The target is a GIY-YIG domain-containing protein from Sphingobacterium, and the binder is a nanobody; residues are numbered sequentially along each chain as shown.

Target sequence: MKHSVYIITDSNRAYLEVGYCTDITNRLHEIKNSATILFGKATKLSNIVYIANFQTQNEAKQRQQELQQFTRMQRERIIRMKNPNWLNLVPLTSPIETKKVVVYA

Starting binder sequence: EVQLVESGGGTVQPGGSLRLSCEVSGTDVGLFPMGWDRQAPGKQRELVATISALGSTKYADSVKGRFAISRDKDKNTVYLEMNNLKPEDTAVYYCDVQDGVIGPDGESDSWGQGTQVTVSS

Folding the sequences together gives this model.
């Protein structure tokens, strides 16, 4: 079982939210199917910009707690270490369309 | 690019002590889990010690009570203090970032060249 810690952001990079899951694709679908209210405004969190995988839940939860305590600037430094262009690391396949939409920064 | 340079290895007698250093550039050691691994010739690489971003430490059973991992955020350096060394501690020791992060092009390993520790009777 894969234990993942992720950072998800909106298309404008206004918000950086830290989460945990065991199936990042399913978790992204759950997030996209739910309204997210930030500062009184519905916000679409859609881009996974950081993923870290761990063998145990305890390791992943520890990393999640660390990231949740970090400032926005610290989270940005963490993202840029291996994803300096802020690419979406878990793009969803477009249904029915003849081509995939892939976001590259 | 993250770079790690290990130093402080050498040859000591059983019961001796060494302090390994890992100077890190390209990132802040306070933002990531850091660790020390070792590999003896013909053996599998073995995780020795880890320190989390918030300072929690873990050790392999074979080194518990003898080794201590730490870091100095001002010098961006990770340390392994090794005491009461035994012949079975002989290995090349490597510092690494223990974060499991996946980049857009797949995982990229951060590694140094290692530092040799030899404990001989």

No measured affinities support anything said here about binding: the structures and the outcomes alike are computed predictions.

The first step tried A53N in CDR2. In the starting design, Ala53 sat against the target's Glu66, a helix residue, and its backbone also hydrogen-bonded to Glu66. A53N / the target: strongly unfavorable, by prediction. The starting design therefore remained the template. The model gave no trustworthy placement for Asn53, so its contacts can't be read. A likely reason is that asparagine is larger and more polar than alanine, at a spot held close to the helix.

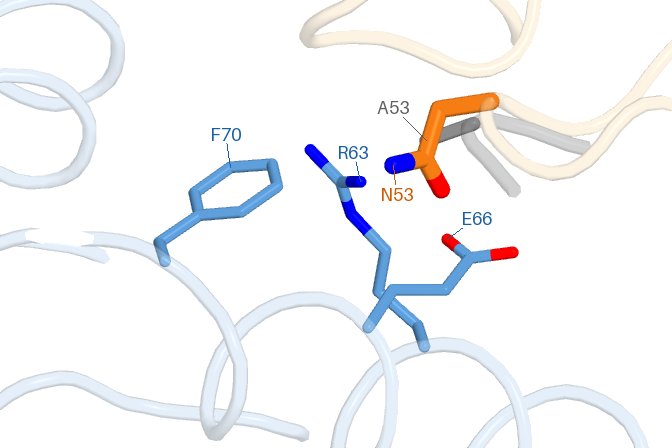
Close-up of A53N, with the old side chain in gray, the new one in orange and the target's Arg63, Glu66 and Phe70 in blue. In every panel, a dashed line is a polar contact in that particular model; only those that persist from model to model count as bonds in the text.

The second step was G103R, in CDR3. Gly103 had only skirted the target's Lys82 and Leu89. With G103R applied, contact with the target was predicted to weaken, and the template was kept. Arg103 found no lasting partner, and the whole pose moved. The binder's Phe32 and Asp99 both engaged Lys82, Asp99 through a salt bridge, but Val2 and Thr27 came away from Met81 and Val101 from Tyr50. Bringing a positive charge close to Lys82 was probably unhelpful.

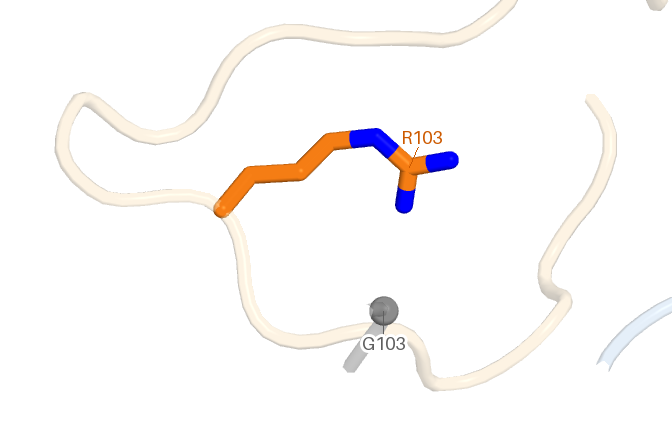
Close-up of G103R, with the old binder laid onto the new pose and no target residue near enough to be drawn.

Next came a double swap, F32G/P104L. Phe32, in CDR1, had rested on the target's Ile78 and Met81 on one helix, while Pro104, in CDR3, had lain against Asn83, Leu87 and Leu89 in the loops. Within the binding region of the binder, the pair was predicted to disfavor binding strongly, so the template did not change. Neither new residue could be placed with confidence. Glycine has no side chain to replace the aromatic ring, which may have mattered, but the two swaps were made together and their shares can't be separated.

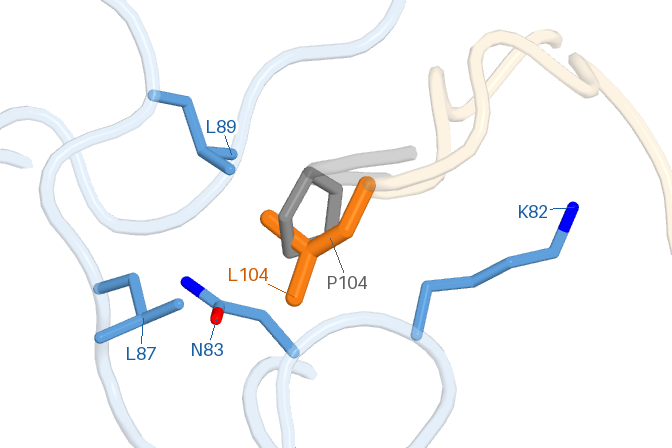
Close-up of P104L, one of the two swaps in this step, with the target's Lys82, Asn83, Leu87 and Leu89.

The following step paired D28N with D99E. Asp28, in CDR1, had come only marginally near the target's Arg77, and Asp99, in CDR3, had brushed Ala52, Phe54, Met81 and Lys82. D28N/D99E, when placed in the template, was predicted to leave binding about where it was, and the pair was not carried forward. Asn28 still made only slight contact, now with Arg77 and Met81, while Glu99 formed a salt bridge with Lys82. The pose shifted: Ala53 reached Phe70 and Leu54 reached Gln69, but Val2 and Thr27 left Met81 and Leu31 left Gln74. These gains and losses may have roughly cancelled.

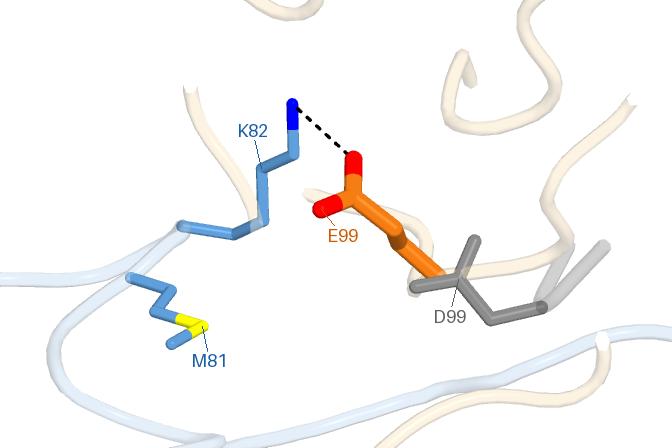
Close-up of D99E, one of the two swaps in this step, with the target's Met81 and Lys82.

D99E was then tried again, this time with P33V. Pro33, in CDR1, had packed against the target's Arg63, and Asp99 was as before, in glancing contact only. P33V/D99E / the target: favorable, by prediction. The double swap became the new template. Glu99 again made a salt bridge with Lys82, a sensible match of opposite charges, while Val33 only grazed Gln62 and Glu66. In the shifted pose Asp28 gained Met81, and Phe32 exchanged Ile78 for Arg63 and Lys82; Val2 and Thr27 lost Met81. Neither swap was tested alone, so the credit belongs to the pair.

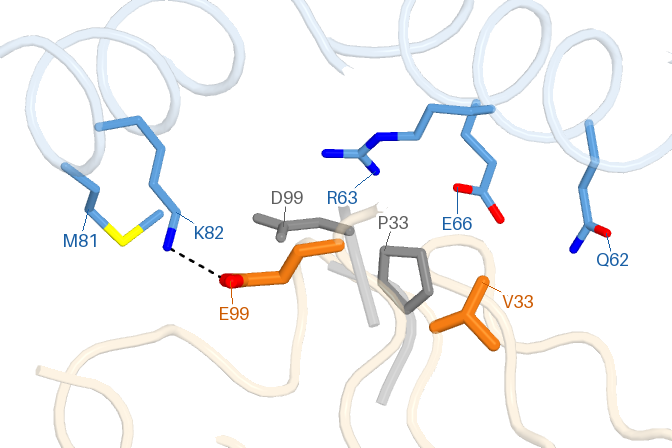
Close-up of P33V/D99E, with the target's Gln62, Arg63, Glu66, Met81 and Lys82.

F32Y followed. In the new template, Phe32 touched the target's Arg63, Met81 and Lys82. When F32Y was applied, contact with the target was expected to weaken, and the template stayed. Tyr32 settled on Ile78 and Met81 as the pose shifted. Val2 returned to Met81, and Ser52 and the backbone of Leu54 each hydrogen-bonded to Glu66, but Asp28 lost Met81 and Leu54 lost Gln69 and Phe70. Tyrosine's added hydroxyl may sit poorly beside hydrophobic Ile78 and Met81.

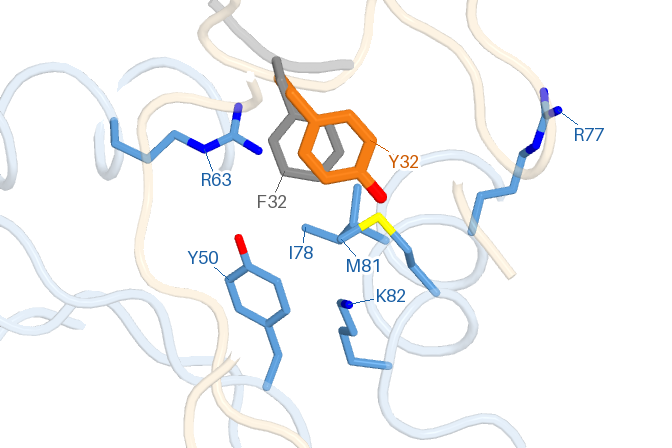
Close-up of F32Y, with the target's Tyr50, Arg63, Arg77, Ile78, Met81 and Lys82.

L31N was next, also in CDR1. Leu31 had packed among the target's Phe70, Gln74, Arg77 and Ile78, and its backbone had hydrogen-bonded to Arg63. Within the binding region, L31N was predicted to disfavor binding strongly, so it was not kept. The model could not settle on a reliable pose. Asparagine is polar where leucine had offered a hydrophobic side chain to Phe70 and Ile78, which probably explains much of the loss.

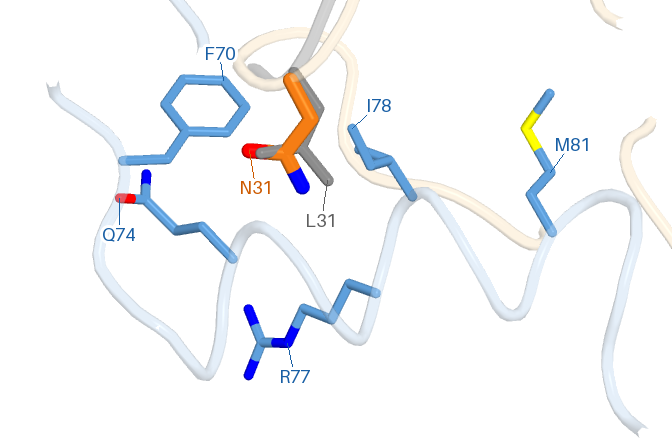
Close-up of L31N, with the target's Phe70, Gln74, Arg77, Ile78 and Met81.

The swap after that was D105N, in CDR3. Asp105 had come only just within reach of the target's Lys2. D105N, when placed in the template, was predicted to leave binding essentially unmoved, and the template was retained. Asn105 made no lasting contact, and the neighboring Pro104 lost a backbone hydrogen bond to Lys2. The swap removed a negative charge near a lysine, but the original contact was so slight that there was probably little to lose.

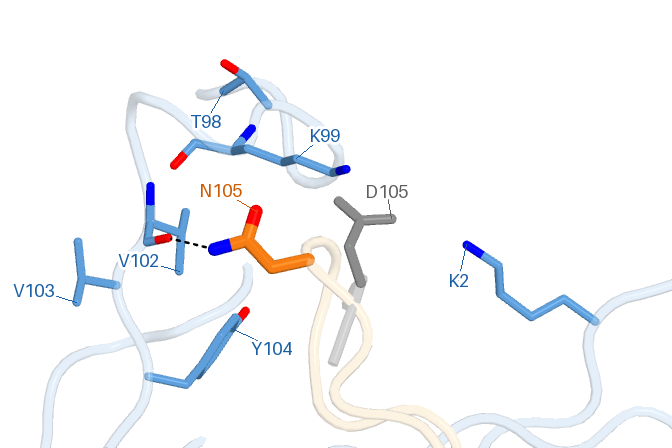
Close-up of D105N, with the target's Lys2, Thr98, Lys99, Val102, Val103 and Tyr104.

D28S returned to CDR1. In this template Asp28 held a salt bridge with the target's Arg77 and also lay against Met81. D28S / the target: unfavorable, by prediction. The template stayed as it was. Ser28 merely grazed Arg77, although Phe32 picked up Ile78. Serine carries no charge, so the loss of the salt bridge is the likely reason.

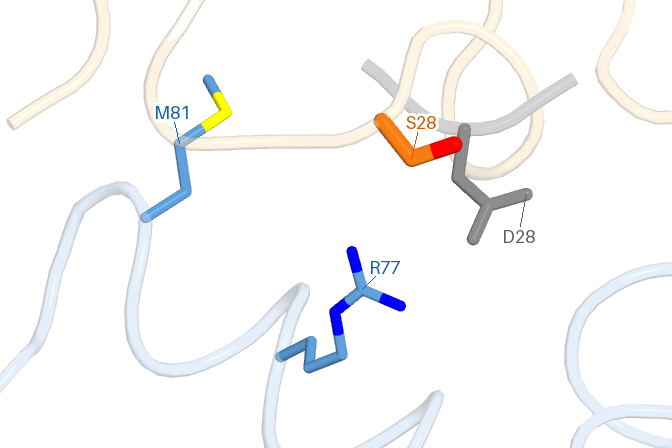
Close-up of D28S, with the target's Arg77 and Met81.

The next step joined D28A to A53F. Asp28 had its salt bridge to the target's Arg77 and its contact with Met81; Ala53 packed on Glu66 and Phe70, with a backbone hydrogen bond to Glu66. With both swaps applied, contact with the target was predicted to weaken greatly, and neither was adopted. No dependable pose emerged for either residue. Alanine cannot replace aspartate's charge, and phenylalanine is far bulkier than alanine; either change could have done the damage, and this step can't say which.

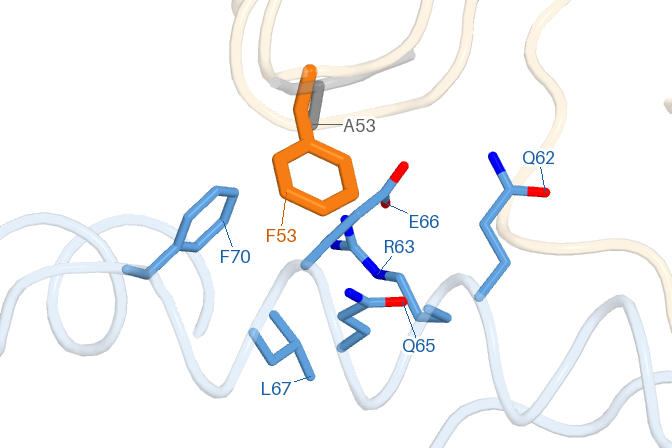
Close-up of A53F, one of the two swaps in this step, laid onto the earlier design's pose, with the target's Gln62, Arg63, Gln65, Glu66, Leu67 and Phe70.

I102P moved to the CDR3 tip. Ile102 had packed on the target's Tyr50, in a strand, and on Lys82. Within the binding region of the binder, I102P was predicted to disfavor binding, and the template was unchanged. Pro102 only brushed Asn53. Proline is more rigid and offers a smaller hydrophobic surface than isoleucine, which fits the lost packing.

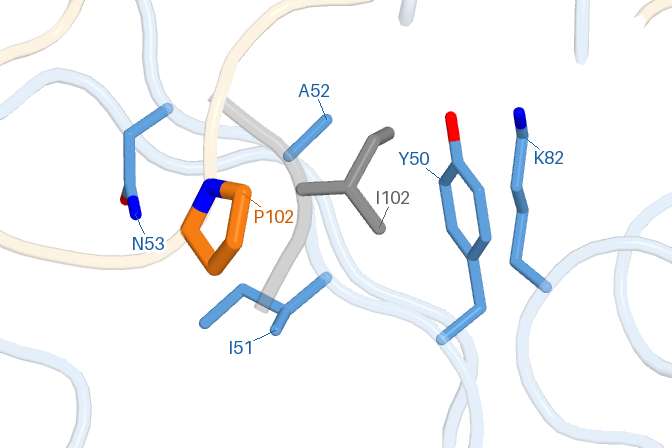
Close-up of I102P, with the target's Tyr50, Ile51, Ala52, Asn53 and Lys82.

Position 32 came up again with F32W. Phe32 still touched the target's Arg63, Met81 and Lys82. F32W, when placed in the template, was predicted to shift binding unfavorably and by a large margin, so Phe32 stayed. Trp32 kept Arg63 and Lys82 and added Tyr50, but lost Met81, as did Asp28. Tryptophan's greater bulk may simply have been too much for this site.

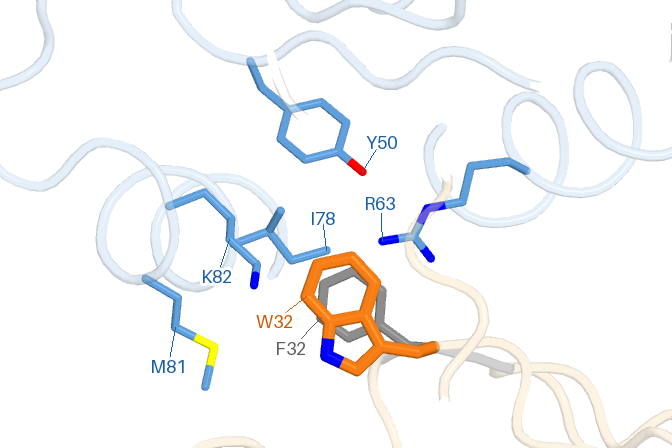
Close-up of F32W, with the target's Tyr50, Arg63, Ile78, Met81 and Lys82.

T27M came next, at the start of CDR1. Thr27 had made only passing contact with the target's Met81 and Lys82. T27M / the target: favorable, by prediction. The swap was carried forward. Met27 packed firmly on Met81, and in the shifted pose Val2 joined it there. Asp28 moved from Met81 to Arg77, and Phe32 gave up Arg63 and Lys82 but gained Ile78. A longer hydrophobic side chain is a natural partner for Met81.

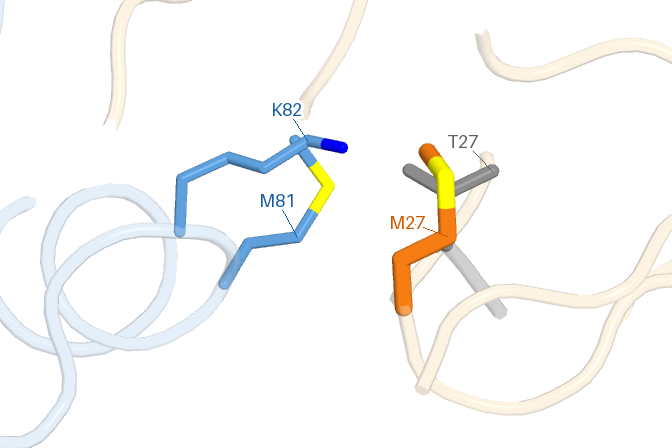
Close-up of T27M, with the target's Met81 and Lys82.

The next step combined F32L with G100S. Phe32 now packed on the target's Ile78 and Met81, while the backbone of Gly100, in CDR3, hydrogen-bonded to the backbone of Asn53. With F32L/G100S applied, contact with the target was predicted to persist about unchanged, and the template was kept. Leu32 held Met81 but not Ile78, and Ser100 preserved the backbone bond. Met27 gained Arg77 and Val33 gained Arg63, while Asp28 lost Arg77, Leu31 lost Ile78 and Val101 lost Met81. Leucine is smaller than phenylalanine but still hydrophobic, which may have limited the cost.

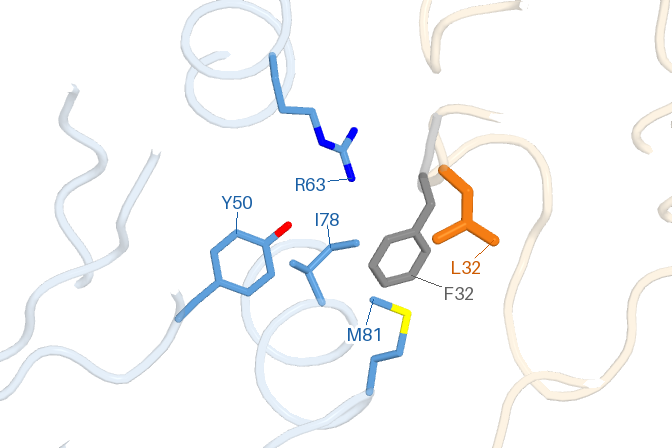
Close-up of F32L, one of the two swaps in this step, with the target's Tyr50, Arg63, Ile78 and Met81.

F32Q then put a polar side chain in place of Phe32 and its contacts with the target's Ile78 and Met81. Within the binding region, F32Q was predicted to disfavor binding, and it was set aside. Gln32 gained a hydrogen bond to Arg63 and kept Met81, but lost Ile78, and Asp28 lost its contact with Arg77. The new hydrogen bond apparently did not make up for the lost hydrophobic surface.

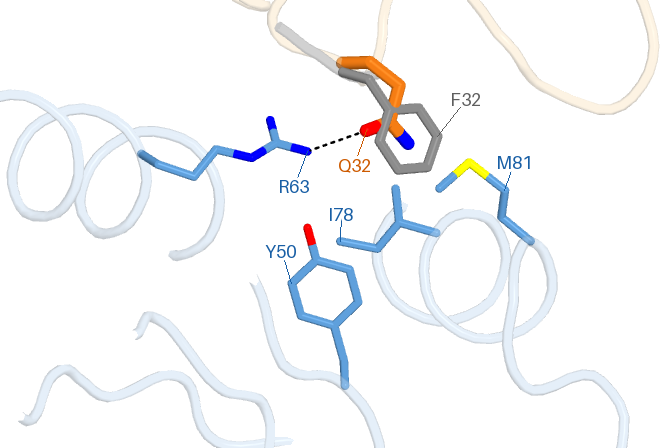
Close-up of F32Q, with the target's Tyr50, Arg63, Ile78 and Met81.

G100N tested the CDR3 glycine alone. Gly100 was still joined to the target's Asn53, backbone to backbone. G100N, when placed in the template, was predicted to leave binding about where it was, so the glycine remained. Asn100 kept that bond and packed on Asn53 as well, and Glu99 gained contact with Arg63. With the main interaction running through the backbone, the side chain probably matters little.

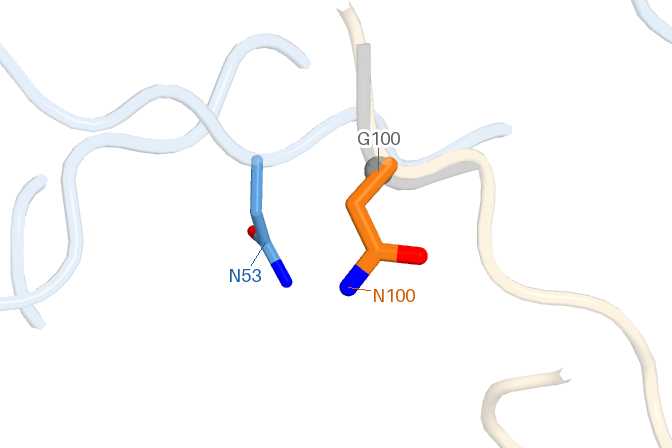
Close-up of G100N, with the target's Asn53.

L31W revisited Leu31, which still packed on the target's Phe70, Gln74, Arg77 and Ile78 and held its backbone hydrogen bond to Arg63. L31W / the target: strongly unfavorable, by prediction. The template kept its leucine. Trp31 retained the backbone bond, Phe70 and Gln74, but lost Arg77 and Ile78, and Asp28 lost Arg77 too. The bulky side chain probably fitted less well than leucine.

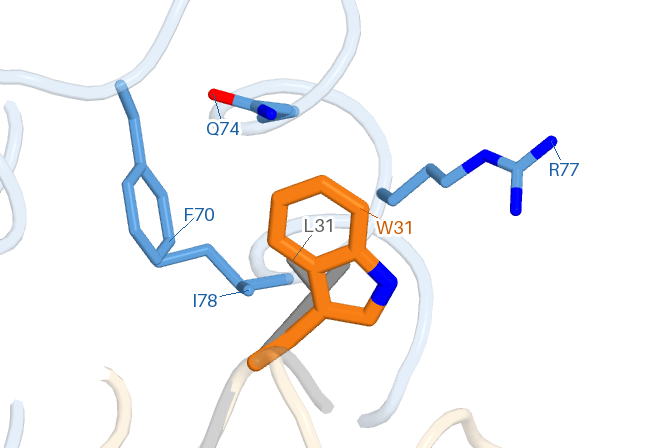
Close-up of L31W, with the target's Phe70, Gln74, Arg77 and Ile78.

S52F turned to CDR2, where Ser52 had hydrogen-bonded to the target's Glu66. With S52F applied, contact with the target was predicted to strengthen, and the swap entered the template. Phe52 packed across Glu59, Gln62 and Glu66 on the helix. Val33 gained Phe54 and Arg63, and Leu54 gained Gln69, though Met27 lost its packing on Met81. The larger aromatic side chain probably covered more of the helix than serine could, outweighing one hydrogen bond.

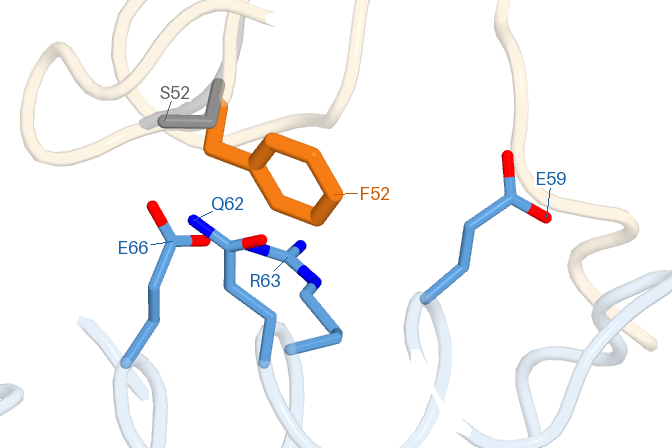
Close-up of S52F, with the target's Glu59, Gln62, Arg63 and Glu66.

F32N was tried in this newer template, where Phe32 packed on the target's Ile78 and Met81. Within the binding region of the binder, F32N was predicted to disfavor binding, and Phe32 was kept. Asn32 only grazed Arg63, Ile78 and Met81. Met27 regained Met81 and Val101 gained Tyr50, but Leu54 lost Gln69 and Glu107 lost a salt bridge with Lys2. Asparagine is small and polar, a weak substitute for an aromatic ring beside these hydrophobic residues.

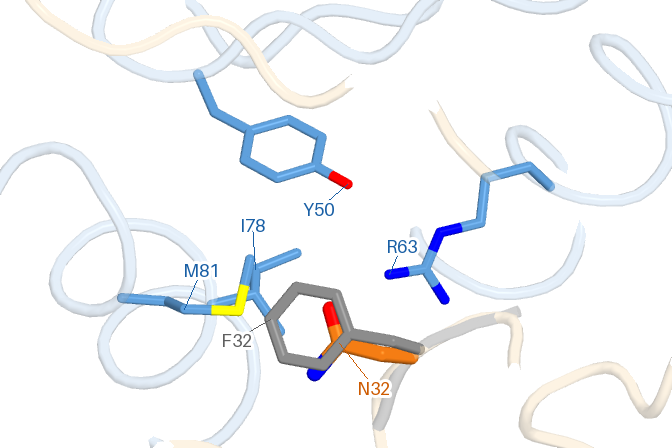
Close-up of F32N, with the target's Tyr50, Arg63, Ile78 and Met81.

The best design overall was thus the starting nanobody with T27M/P33V/S52F/D99E, predicted to bind far better than the start.

Final binder sequence: EVQLVESGGGTVQPGGSLRLSCEVSGMDVGLFVMGWDRQAPGKQRELVATIFALGSTKYADSVKGRFAISRDKDKNTVYLEMNNLKPEDTAVYYCDVQEGVIGPDGESDSWGQGTQVTVSS

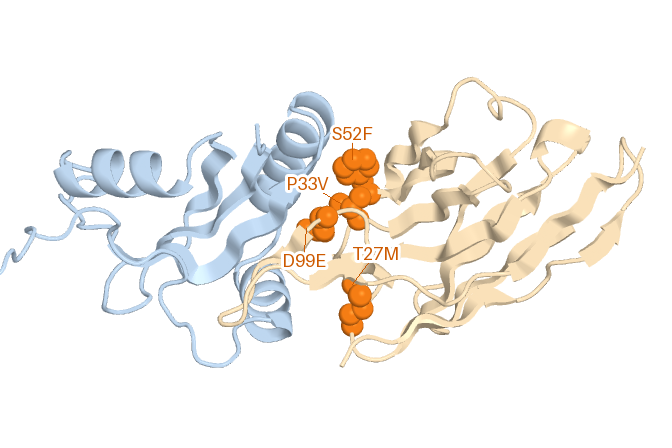
The whole final complex, with the target in pale blue, the binder in pale orange and the side chains that differ from the start as orange spheres.

For this target, the predictions favor a hydrophobic CDR1 set against the helix around Phe70, Ile78 and Met81. Leucine at 31 looked hard to replace, with both a polar and a bulkier residue costing heavily. Phenylalanine at 32 was the best choice seen: tyrosine, tryptophan, glutamine and asparagine all lost ground, while leucine held level, though only alongside G100S. Methionine at 27 helped. Aspartate at 28 is worth keeping where it can pair with Arg77, since serine was worse there.

In CDR2, the predictions favor a broad aromatic at 52 over Glu59, Gln62 and Glu66, beside a small alanine at 53. Asparagine at 53 was costly; phenylalanine there also did badly, but only together with D28A. In CDR3, an acidic residue at 99 suits the nearby Arg63 and Lys82, though the gain from glutamate was never separated from that of valine at 33. Isoleucine at 102 was preferred to proline, and position 100 tolerated change while its backbone bond to Asn53 held. Pro104 packs on Leu87 and Leu89 in the final model, but its own importance remains unresolved. The things to avoid are added positive charge near Lys82, as at position 103, polar side chains facing Ile78 and Met81, and extra bulk at 31 or 32.